Engineer: The target is a DUF4363 family protein from Bacillaceae, or possibly one domain of it: MLKRLFQIMVIMSLITGCSATKETKETFHDQLSQLELSVNTGDWKQAKEQVKKIKKQYDRDLWKMQLLGEDNVYDMIPTSINQLKAAVKTQNRDEIIKQMETIKSYLSAIFGNQNK

The starting binder is a nanobody: DVQLVESGGGSVQAGGSLRLSCAASGRTSSIRYMAWFRQAPGKEREFVVAILLSSGSASYADSVKGRFTISVDNAKDTVYLQMNSLKPEDTAVYYCAADGSGSFRLEEYAYWGLGTQVTVSS

Folding the sequences together gives this model.
């Protein structure tokens, strides 16, 4: 009985860990899509707030990316977020799209390594 | 292909409310955004609101903020536009659009409904 309870707890922890990583990737993609909506509708006040949310999400989830072990990828994300912040401030749509796609690419690289 | 069918248009007095619906059918699984546009007589078609179907997040034109609310059903194929505190300036044909980038630019949407008339009397 106790061995089975420990086995269930270990399995639940692994499932929870995989779900949390998937949830993190989906949360970032959803926040980038919300930024895309704000920018494409010209709602620059909302776009500025959305960039702040993306930064906070990165800071909150950085430890998860560090556990995945790809330091040259996750260290590049803050640079792209800073460029995104500047581009939103100047309403530079082309640069916003570029940095959004760059961040998506980094997220794919981080979570693709996880699937090995 | 995707087909969009608007409904719920009609006539109301100023200060009244209407609720529009837009039902999407066909190959809807790739649609990420839906939008409402409107066209008053003699004017260009103008943006009203866009919604990200996955989250229900929306962005409104300044002229309708606080008065209009968009929502999406659980199946992510029908959007609703609740229009409150209607003004004579809201009189227009309202068009549903899909398969755009959530943009205010009408040329970025591939699919359009035929429109539903909203008339607001003073």
């Amino acid at each position: 009985m106790l061995k089975r309870l420990f086995q269930i707890m270990v399995i639940m922890s692994l499932i929870t860990g995989c779900s949390a990583t998937k949830e993190t990737k989906e949360t970032f993609h959803d926040q980038l899509s919300q930024l895309e909506l704000s920018v494409n509708t010209g709602d620059w006040k909302q776009a500025k707030e959305q960039v702040k949310k993306i930064k906070k999400q990165y800071d909150r989830d950085l430890w998860k990316m560090q556990l995945l072990g790809e330091d040259n990828v996750y260290d590049m994300i803050p640079t792209s977020i800073n460029q995104l912040k500047a581009a939103v401030k100047t309403q530079n749509r082309d640069e916003i799209i570029k940095q959004m796609e760059t961040i998506k690419s980094y997220l794919s690289a981080i979570f693709g390594n996880q699937n090995k | 292909d995707v087909q969009l069918v608007e409904s719920g248009g009609g006539s109301v007095q100023a200060g009244g409310s209407l609720r529009l619906s837009c039902a999407a059918s066909g190959r809807t699984s790739s649609i990420r955004y839906m939008a409402w546009f409107r066209q008053a007589p003699g004017k260009e078609r103008e943006f009203v609101v866009a919604i990200l179907l996955s989250s229900g997040s929306a962005s409104y034109a300044d002229s309708v903020k606080g008065r209009f609310t968009i929502s999406v059903d659980n199946a992510k194929d029908t959007v609703y536009l609740q229009m409150n505190s209607l003004k004579p300036e809201d009189t227009a044909v309202y068009y549903c659009a899909a398969d755009g980038s959530g943009s205010f630019r009408l040329e970025e949407y591939a699919y359009w409904g035929l429109g539903t008339q909203v008339t607001v009397s003073s």

Where do they meet?

Analyst: The site is mostly helical, centred on target Asp30 to Gln50, with Arg93, Ile97 and Glu101 alongside. All three CDRs and some framework residues take part. Numbering is sequential along each chain, not by an antibody scheme. Every structure and binding effect here is computed; none is measured.

Engineer: What do Y33F and G102A do to the starting parent?

Analyst: In CDR1, Tyr33 hydrogen-bonds to target Glu36 and the Ser33 backbone and rests on Leu37. In CDR3, Gly102 grazes target Leu37, Asn40 and Thr41. Predicted binding is reduced, and no reliable pose emerges. Losing the hydroxyl or crowding the glycine's space could be responsible.

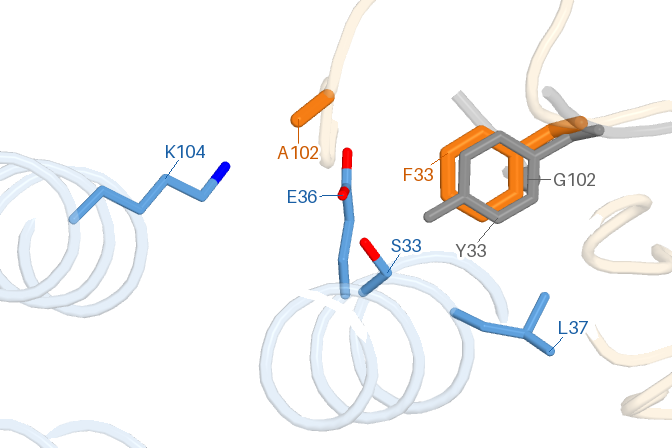
Y33F and G102A near target Ser33, Glu36 and Leu37, with old side chains gray, new ones orange and target residues blue. Only one of the repeated predictions is pictured each time, with dashes for its possible hydrogen bonds; some don't hold up in repeat predictions, and the text doesn't count them.

Engineer: What about S59N with S103F?

Analyst: CDR2's Ser59 lies against target Leu37 and Thr41, hydrogen-bonding to the latter, while CDR3's Ser103 brushes target Asn40. The pair is expected to hurt badly. The binder's placement is uncertain, but one of the larger side chains may not fit.

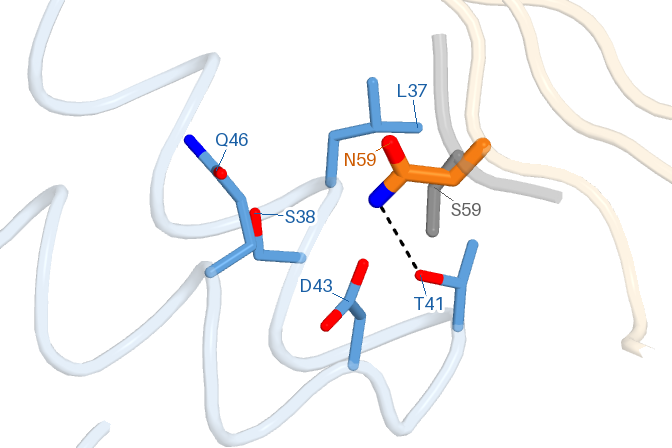
S59N beside target Leu37, Thr41 and Asp43.

Engineer: And A50P with S59D?

Analyst: Ala50 in CDR2 just reaches target Leu37 and Thr41, the residues that binder Ser59 contacts. This variant underperforms in silico and has no dependable pose. Proline may distort the strand, or target Asp43 may repel the aspartate.

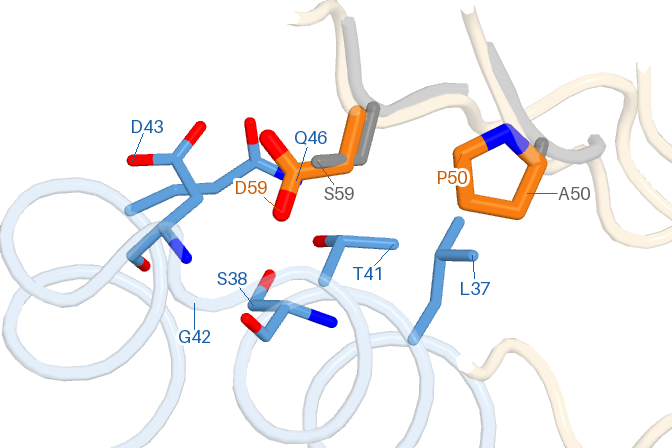
A50P and S59D laid onto the parent's pose, near target Leu37, Thr41 and Asp43.

Engineer: How do S103A and F104W fare?

Analyst: Ser103 skims target Asn40. Its neighbour Phe104 makes a backbone-to-backbone hydrogen bond with that residue and leans on target Thr41. Predicted binding is greatly reduced. With no trustworthy pose, I can only suggest that tryptophan is too bulky or that the serine hydroxyl supports the loop.

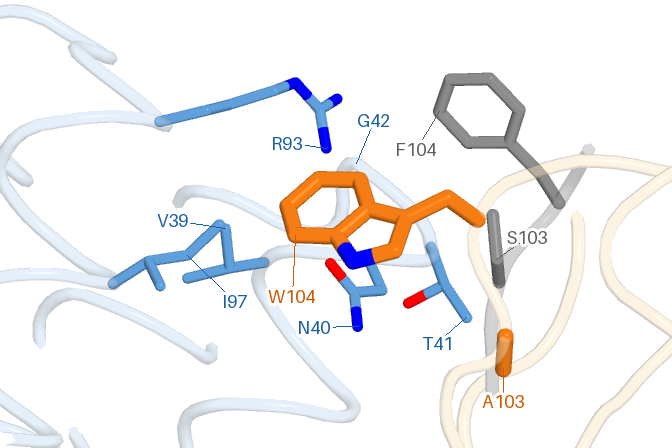
S103A and F104W laid onto the parent's pose, near target Asn40, Thr41 and Arg93.

Engineer: What happens with S57Y and S101I?

Analyst: Ser57 in CDR2 touches and hydrogen-bonds to target Gln34, and the backbone of CDR3's Ser101 bonds to target Asn40. Predicted binding is greatly improved, and this becomes the parent. Tyr57 lies against target Gln34 and Gln46 and hydrogen-bonds to Ser38, Gln46 and Gln50. Ile101 hardly meets target Asn40, but binder Ser103 gains a bond to that residue's backbone. Tyrosine's reach into a polar patch is the likelier explanation, though the two substitutions arrive together.

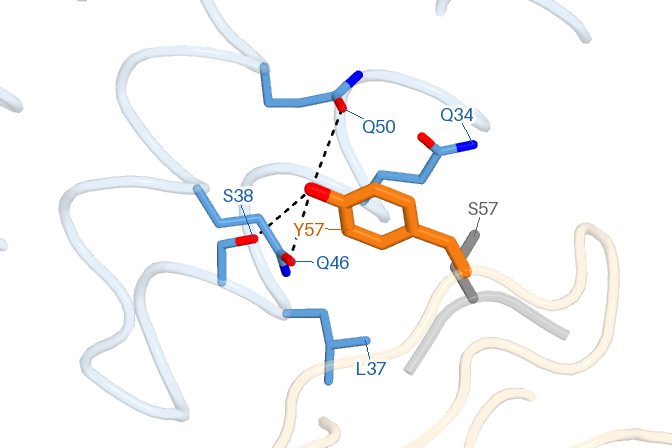
S57Y among target Gln34, Ser38, Gln46 and Gln50.

Engineer: On that parent, what about G100P and F104Y?

Analyst: Gly100 in CDR3 has no lasting target contact. Phe104 has its backbone bond to target Asn40 and covers Asn40, Thr41 and Gly42. The combination is expected to hurt. Pro100 makes no steady contact, Tyr104 keeps only target Thr41, and both binder 103 and 104 lose their bonds to target Asn40. Proline may bend the loop out of register.

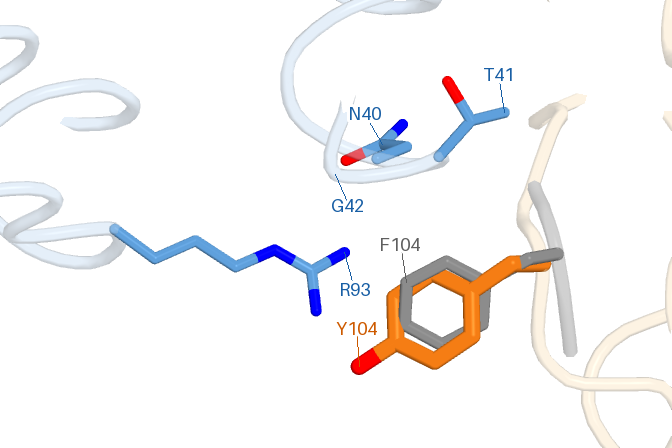
F104Y near target Asn40, Thr41 and Gly42.

Engineer: Suppose F104Y comes with L52I instead?

Analyst: Leu52 in CDR2 sits against target Ser33 and Gln34, with Phe104 placed as before. Predicted binding is essentially unchanged, so the parent stays. Tyr104 preserves phenylalanine's contacts, which points to proline as the previous round's problem. Ile52 and Tyr57 both gain packing against target Leu37, perhaps offset by lost hydrogen bonds from Tyr33 to the target's Ser33 backbone and from Ser54 to target Asp30.

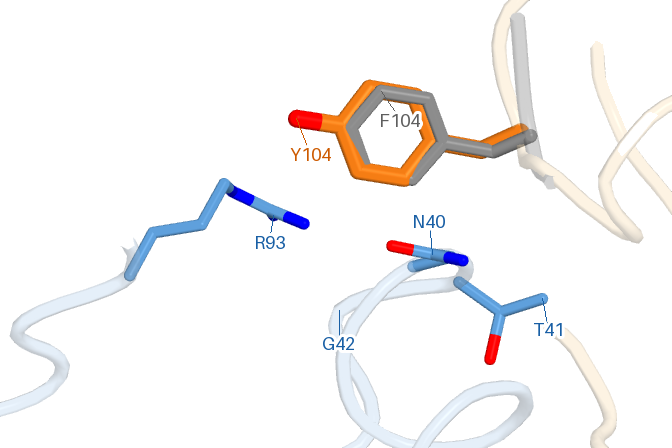
F104Y with target Asn40, Thr41, Gly42 and Arg93.

Engineer: What comes of Y33L and I51F?

Analyst: Tyr33 bonds to the target's Ser33 backbone and contacts its Leu37, which CDR2's Ile51 only grazes. The variant underperforms severely in silico, with no reliable pose. Leucine cannot supply tyrosine's hydrogen bond, and phenylalanine might disturb the nanobody's own packing.

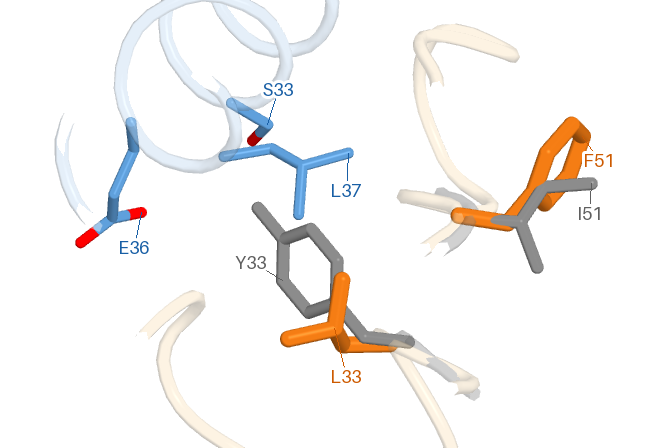
Y33L and I51F laid onto the parent's pose, near target Ser33, Glu36 and Leu37.

Engineer: And Y57S with D99N?

Analyst: Tyr57 engages target Gln34, Ser38, Gln46 and Gln50, whereas CDR3's Asp99 has no steady partner on the target. Predicted binding is sharply reduced. Ser57 retains only packing against target Gln34, and Asn99 stays unengaged. That supports the value of tyrosine's hydrogen bonds, although D99N may contribute.

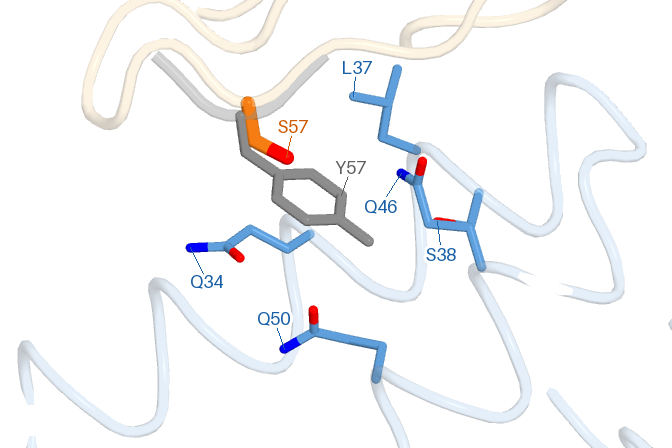
Y57S among target Gln34, Ser38, Gln46 and Gln50.

Engineer: How about L52F and G102L?

Analyst: Leu52 rests on target Ser33 and Gln34, and Gly102 lightly touches target Leu37, Asn40 and Thr41. These substitutions are expected to hurt considerably. No clear pose is found; both add bulk where space may be tight.

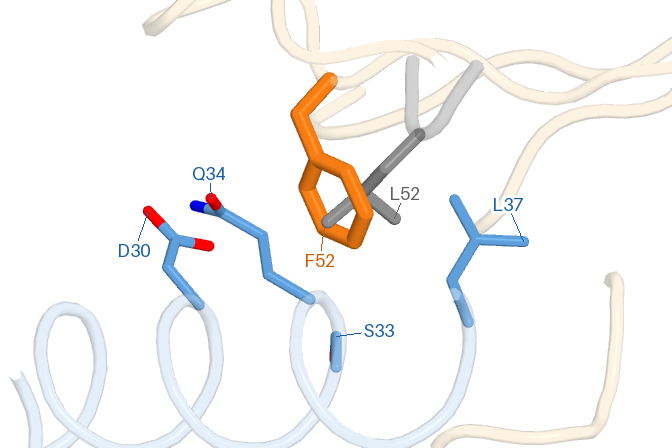
L52F near target Asp30, Ser33, Gln34 and Leu37.

Engineer: What do S55T and F104Y give?

Analyst: Ser55 in CDR2 scarcely reaches target Asp30 and Gln34, while Phe104 lies along target Asn40 to Gly42. This variant outperforms the parent in silico, and both substitutions carry forward. Thr55 presses against target Asp30 and Gln34 and hydrogen-bonds to Gln34. Tyr104 keeps the backbone bond and most of the packing. Threonine seems the likelier contributor, its extra methyl perhaps filling a gap and orienting the hydroxyl.

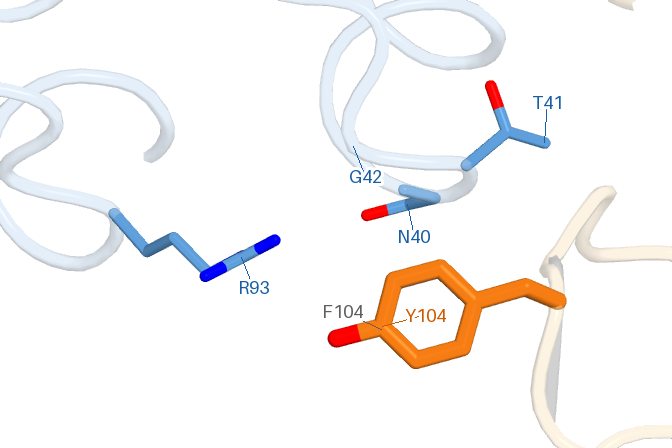
F104Y alongside target Asn40, Thr41 and Gly42.

Engineer: What about D99F with E107F?

Analyst: Neither Asp99 nor Glu107, both in CDR3, contacts the target consistently. Predicted binding is greatly reduced, with no dependable pose. Contacts don't explain this, though replacing two charges with aromatic rings might reshape the loop.

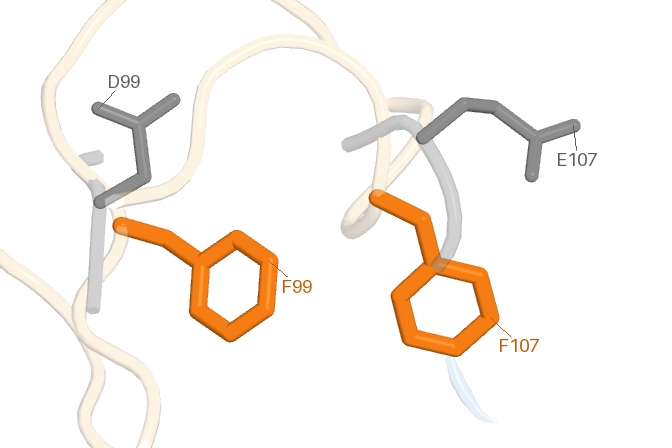
D99F and E107F laid onto the parent's pose, with no target residue close enough to draw.

Engineer: And S30G with Y109L?

Analyst: Ser30 in CDR1 and Tyr109 in CDR3 also lack steady target contacts. In silico, the pair underperforms by a wide margin and cannot be placed reliably. Any explanation is indirect, such as weakened support for the loops.

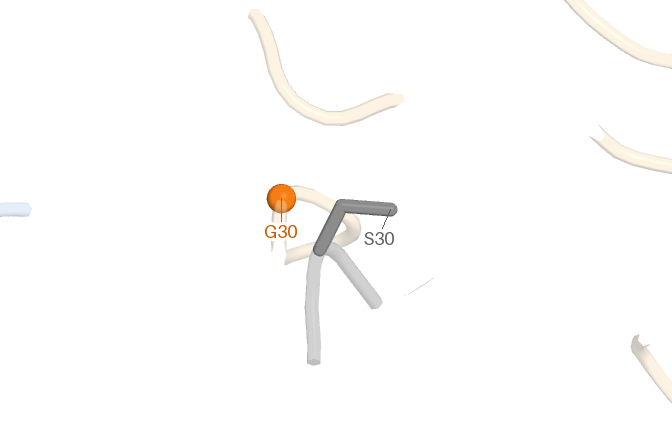
S30G, with no target residue near enough to show.

Engineer: What if D99F is paired with L106T?

Analyst: Like Asp99, CDR3's Leu106 has no stable contact with the target here. This is expected to hurt substantially, and the pose is unresolved. Every variant replacing Asp99 fares poorly, suggesting a structural role, but each carries another substitution too.

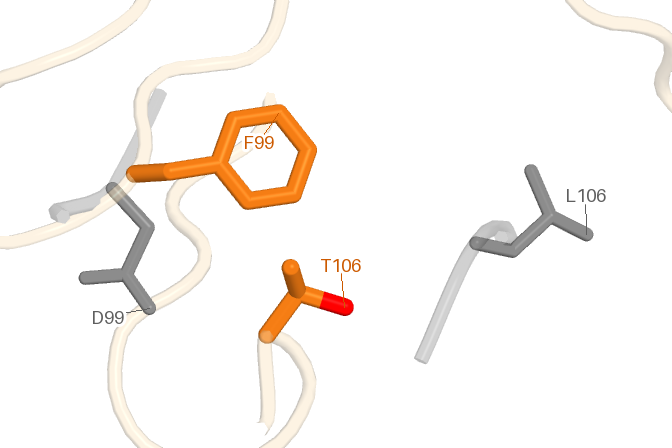
D99F and L106T laid onto the parent's pose, with no target residue in drawing range.

Engineer: How do Y57Q and G102R compare with the parent?

Analyst: Tyr57 hydrogen-bonds to target Ser38, Gln46 and Gln50, and Gly102 skirts target Leu37, Asn40 and Thr41. Predicted binding is steeply reduced, leaving no credible pose. Glutamine may lack the ring's reach and rigidity, and arginine may not fit where glycine does.

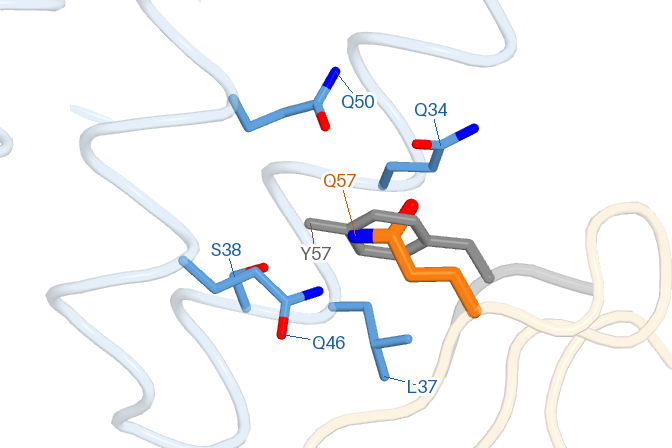
Y57Q near target Gln34, Ser38, Gln46 and Gln50.

Engineer: What of T55S and S103Y?

Analyst: Thr55 contacts target Asp30 and bonds to Gln34, while Ser103 bonds to the target's Asn40 backbone. The variant underperforms heavily in silico. Ser55 only brushes threonine's partners, and Tyr103 trades the hydrogen bond for packing against target Glu36. Either loss could matter.

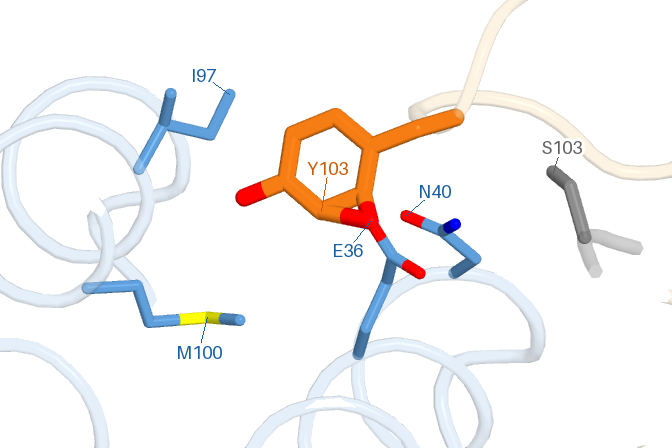
S103Y near target Glu36, Asn40 and Ile97, with the parent laid onto the new pose.

Engineer: And L52F with Y57I?

Analyst: Leu52 meets target Ser33 and Gln34, and Tyr57 spans target Gln34, Ser38, Gln46 and Gln50. Together they are expected to hurt greatly, and no firm pose results. Isoleucine cannot make tyrosine's side-chain hydrogen bonds, and phenylalanine may again crowd the helix.

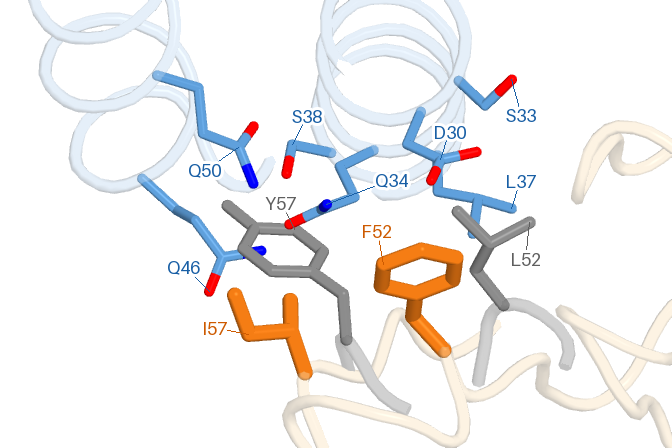
L52F and Y57I near target Ser33, Gln34, Ser38 and Gln46.

Engineer: What happens with S103H and E107F?

Analyst: Ser103 bonds to the target's Asn40 backbone, and Glu107 has no regular target partner. Predicted binding is improved, making this the parent. His103 merely grazes target Glu101, but Phe107 settles against target Glu36, Leu37 and Asn40. Tyr33 gains packing with target Ser33 and Glu36, and binder Ala50 with target Leu37. Binder Arg32, Ser59 and Tyr104 lose hydrogen bonds to target Ser33, Thr41 and Asn40, respectively. The added packing plausibly outweighs those losses. The earlier setback with E107F may therefore reflect D99F, or a need for His103.

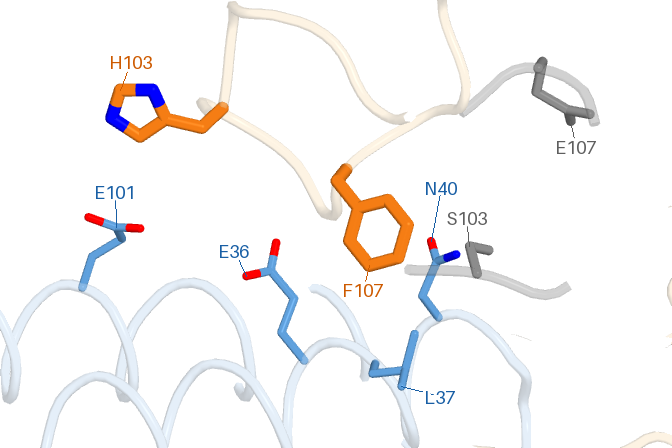
S103H and E107F near target Glu36, Leu37, Asn40 and Glu101, with the parent laid onto the new pose.

Engineer: Which design is best overall?

Analyst: That one, which far outperforms the start in silico. It carries S55T, S57Y, S101I, S103H, F104Y and E107F: DVQLVESGGGSVQAGGSLRLSCAASGRTSSIRYMAWFRQAPGKEREFVVAILLSTGYASYADSVKGRFTISVDNAKDTVYLQMNSLKPEDTAVYYCAADGIGHYRLFEYAYWGLGTQVTVSS

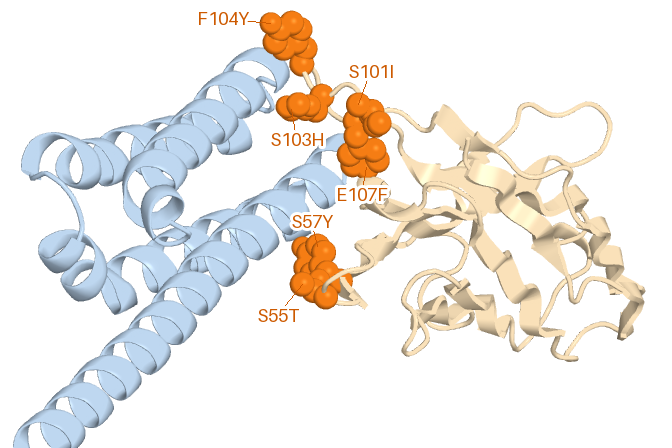
The whole final complex, with the target pale blue, the binder pale orange and side chains that differ from the start as orange spheres.

Engineer: So what does this target want from a binder?

Analyst: The predictions favor packing around target Leu37, bordered by hydrogen bonds. The best-supported choice is tyrosine at binder 57, which in the final model lies against target Gln34 and Leu37 and bonds to Ser38 and Gln46. Elsewhere in CDR2 they favor threonine at 55, leucine or isoleucine at 52, and a small polar residue at 59, where serine now bonds to target Asp43. Binder Ser54 adds a bond to target Asp30.

In CDR1, Arg32 forms a salt bridge with target Glu36, and binder Tyr33 supplies both a ring and a hydroxyl. Framework Phe47 covers target Thr41. In CDR3, the favored arrangement is hydrophobic: Phe107, introduced alongside His103, lies on the helix, and Leu106 reaches target Val39, Arg93 and Ile97.

The predictions disfavor variants that replace binder Tyr33, Tyr57 or Asp99, enlarge Gly102 or Ser59, put phenylalanine at 52, or add proline at 50 or 100. Because substitutions come in pairs, these cautions are inferences, and even positions without steady target contacts deserve care.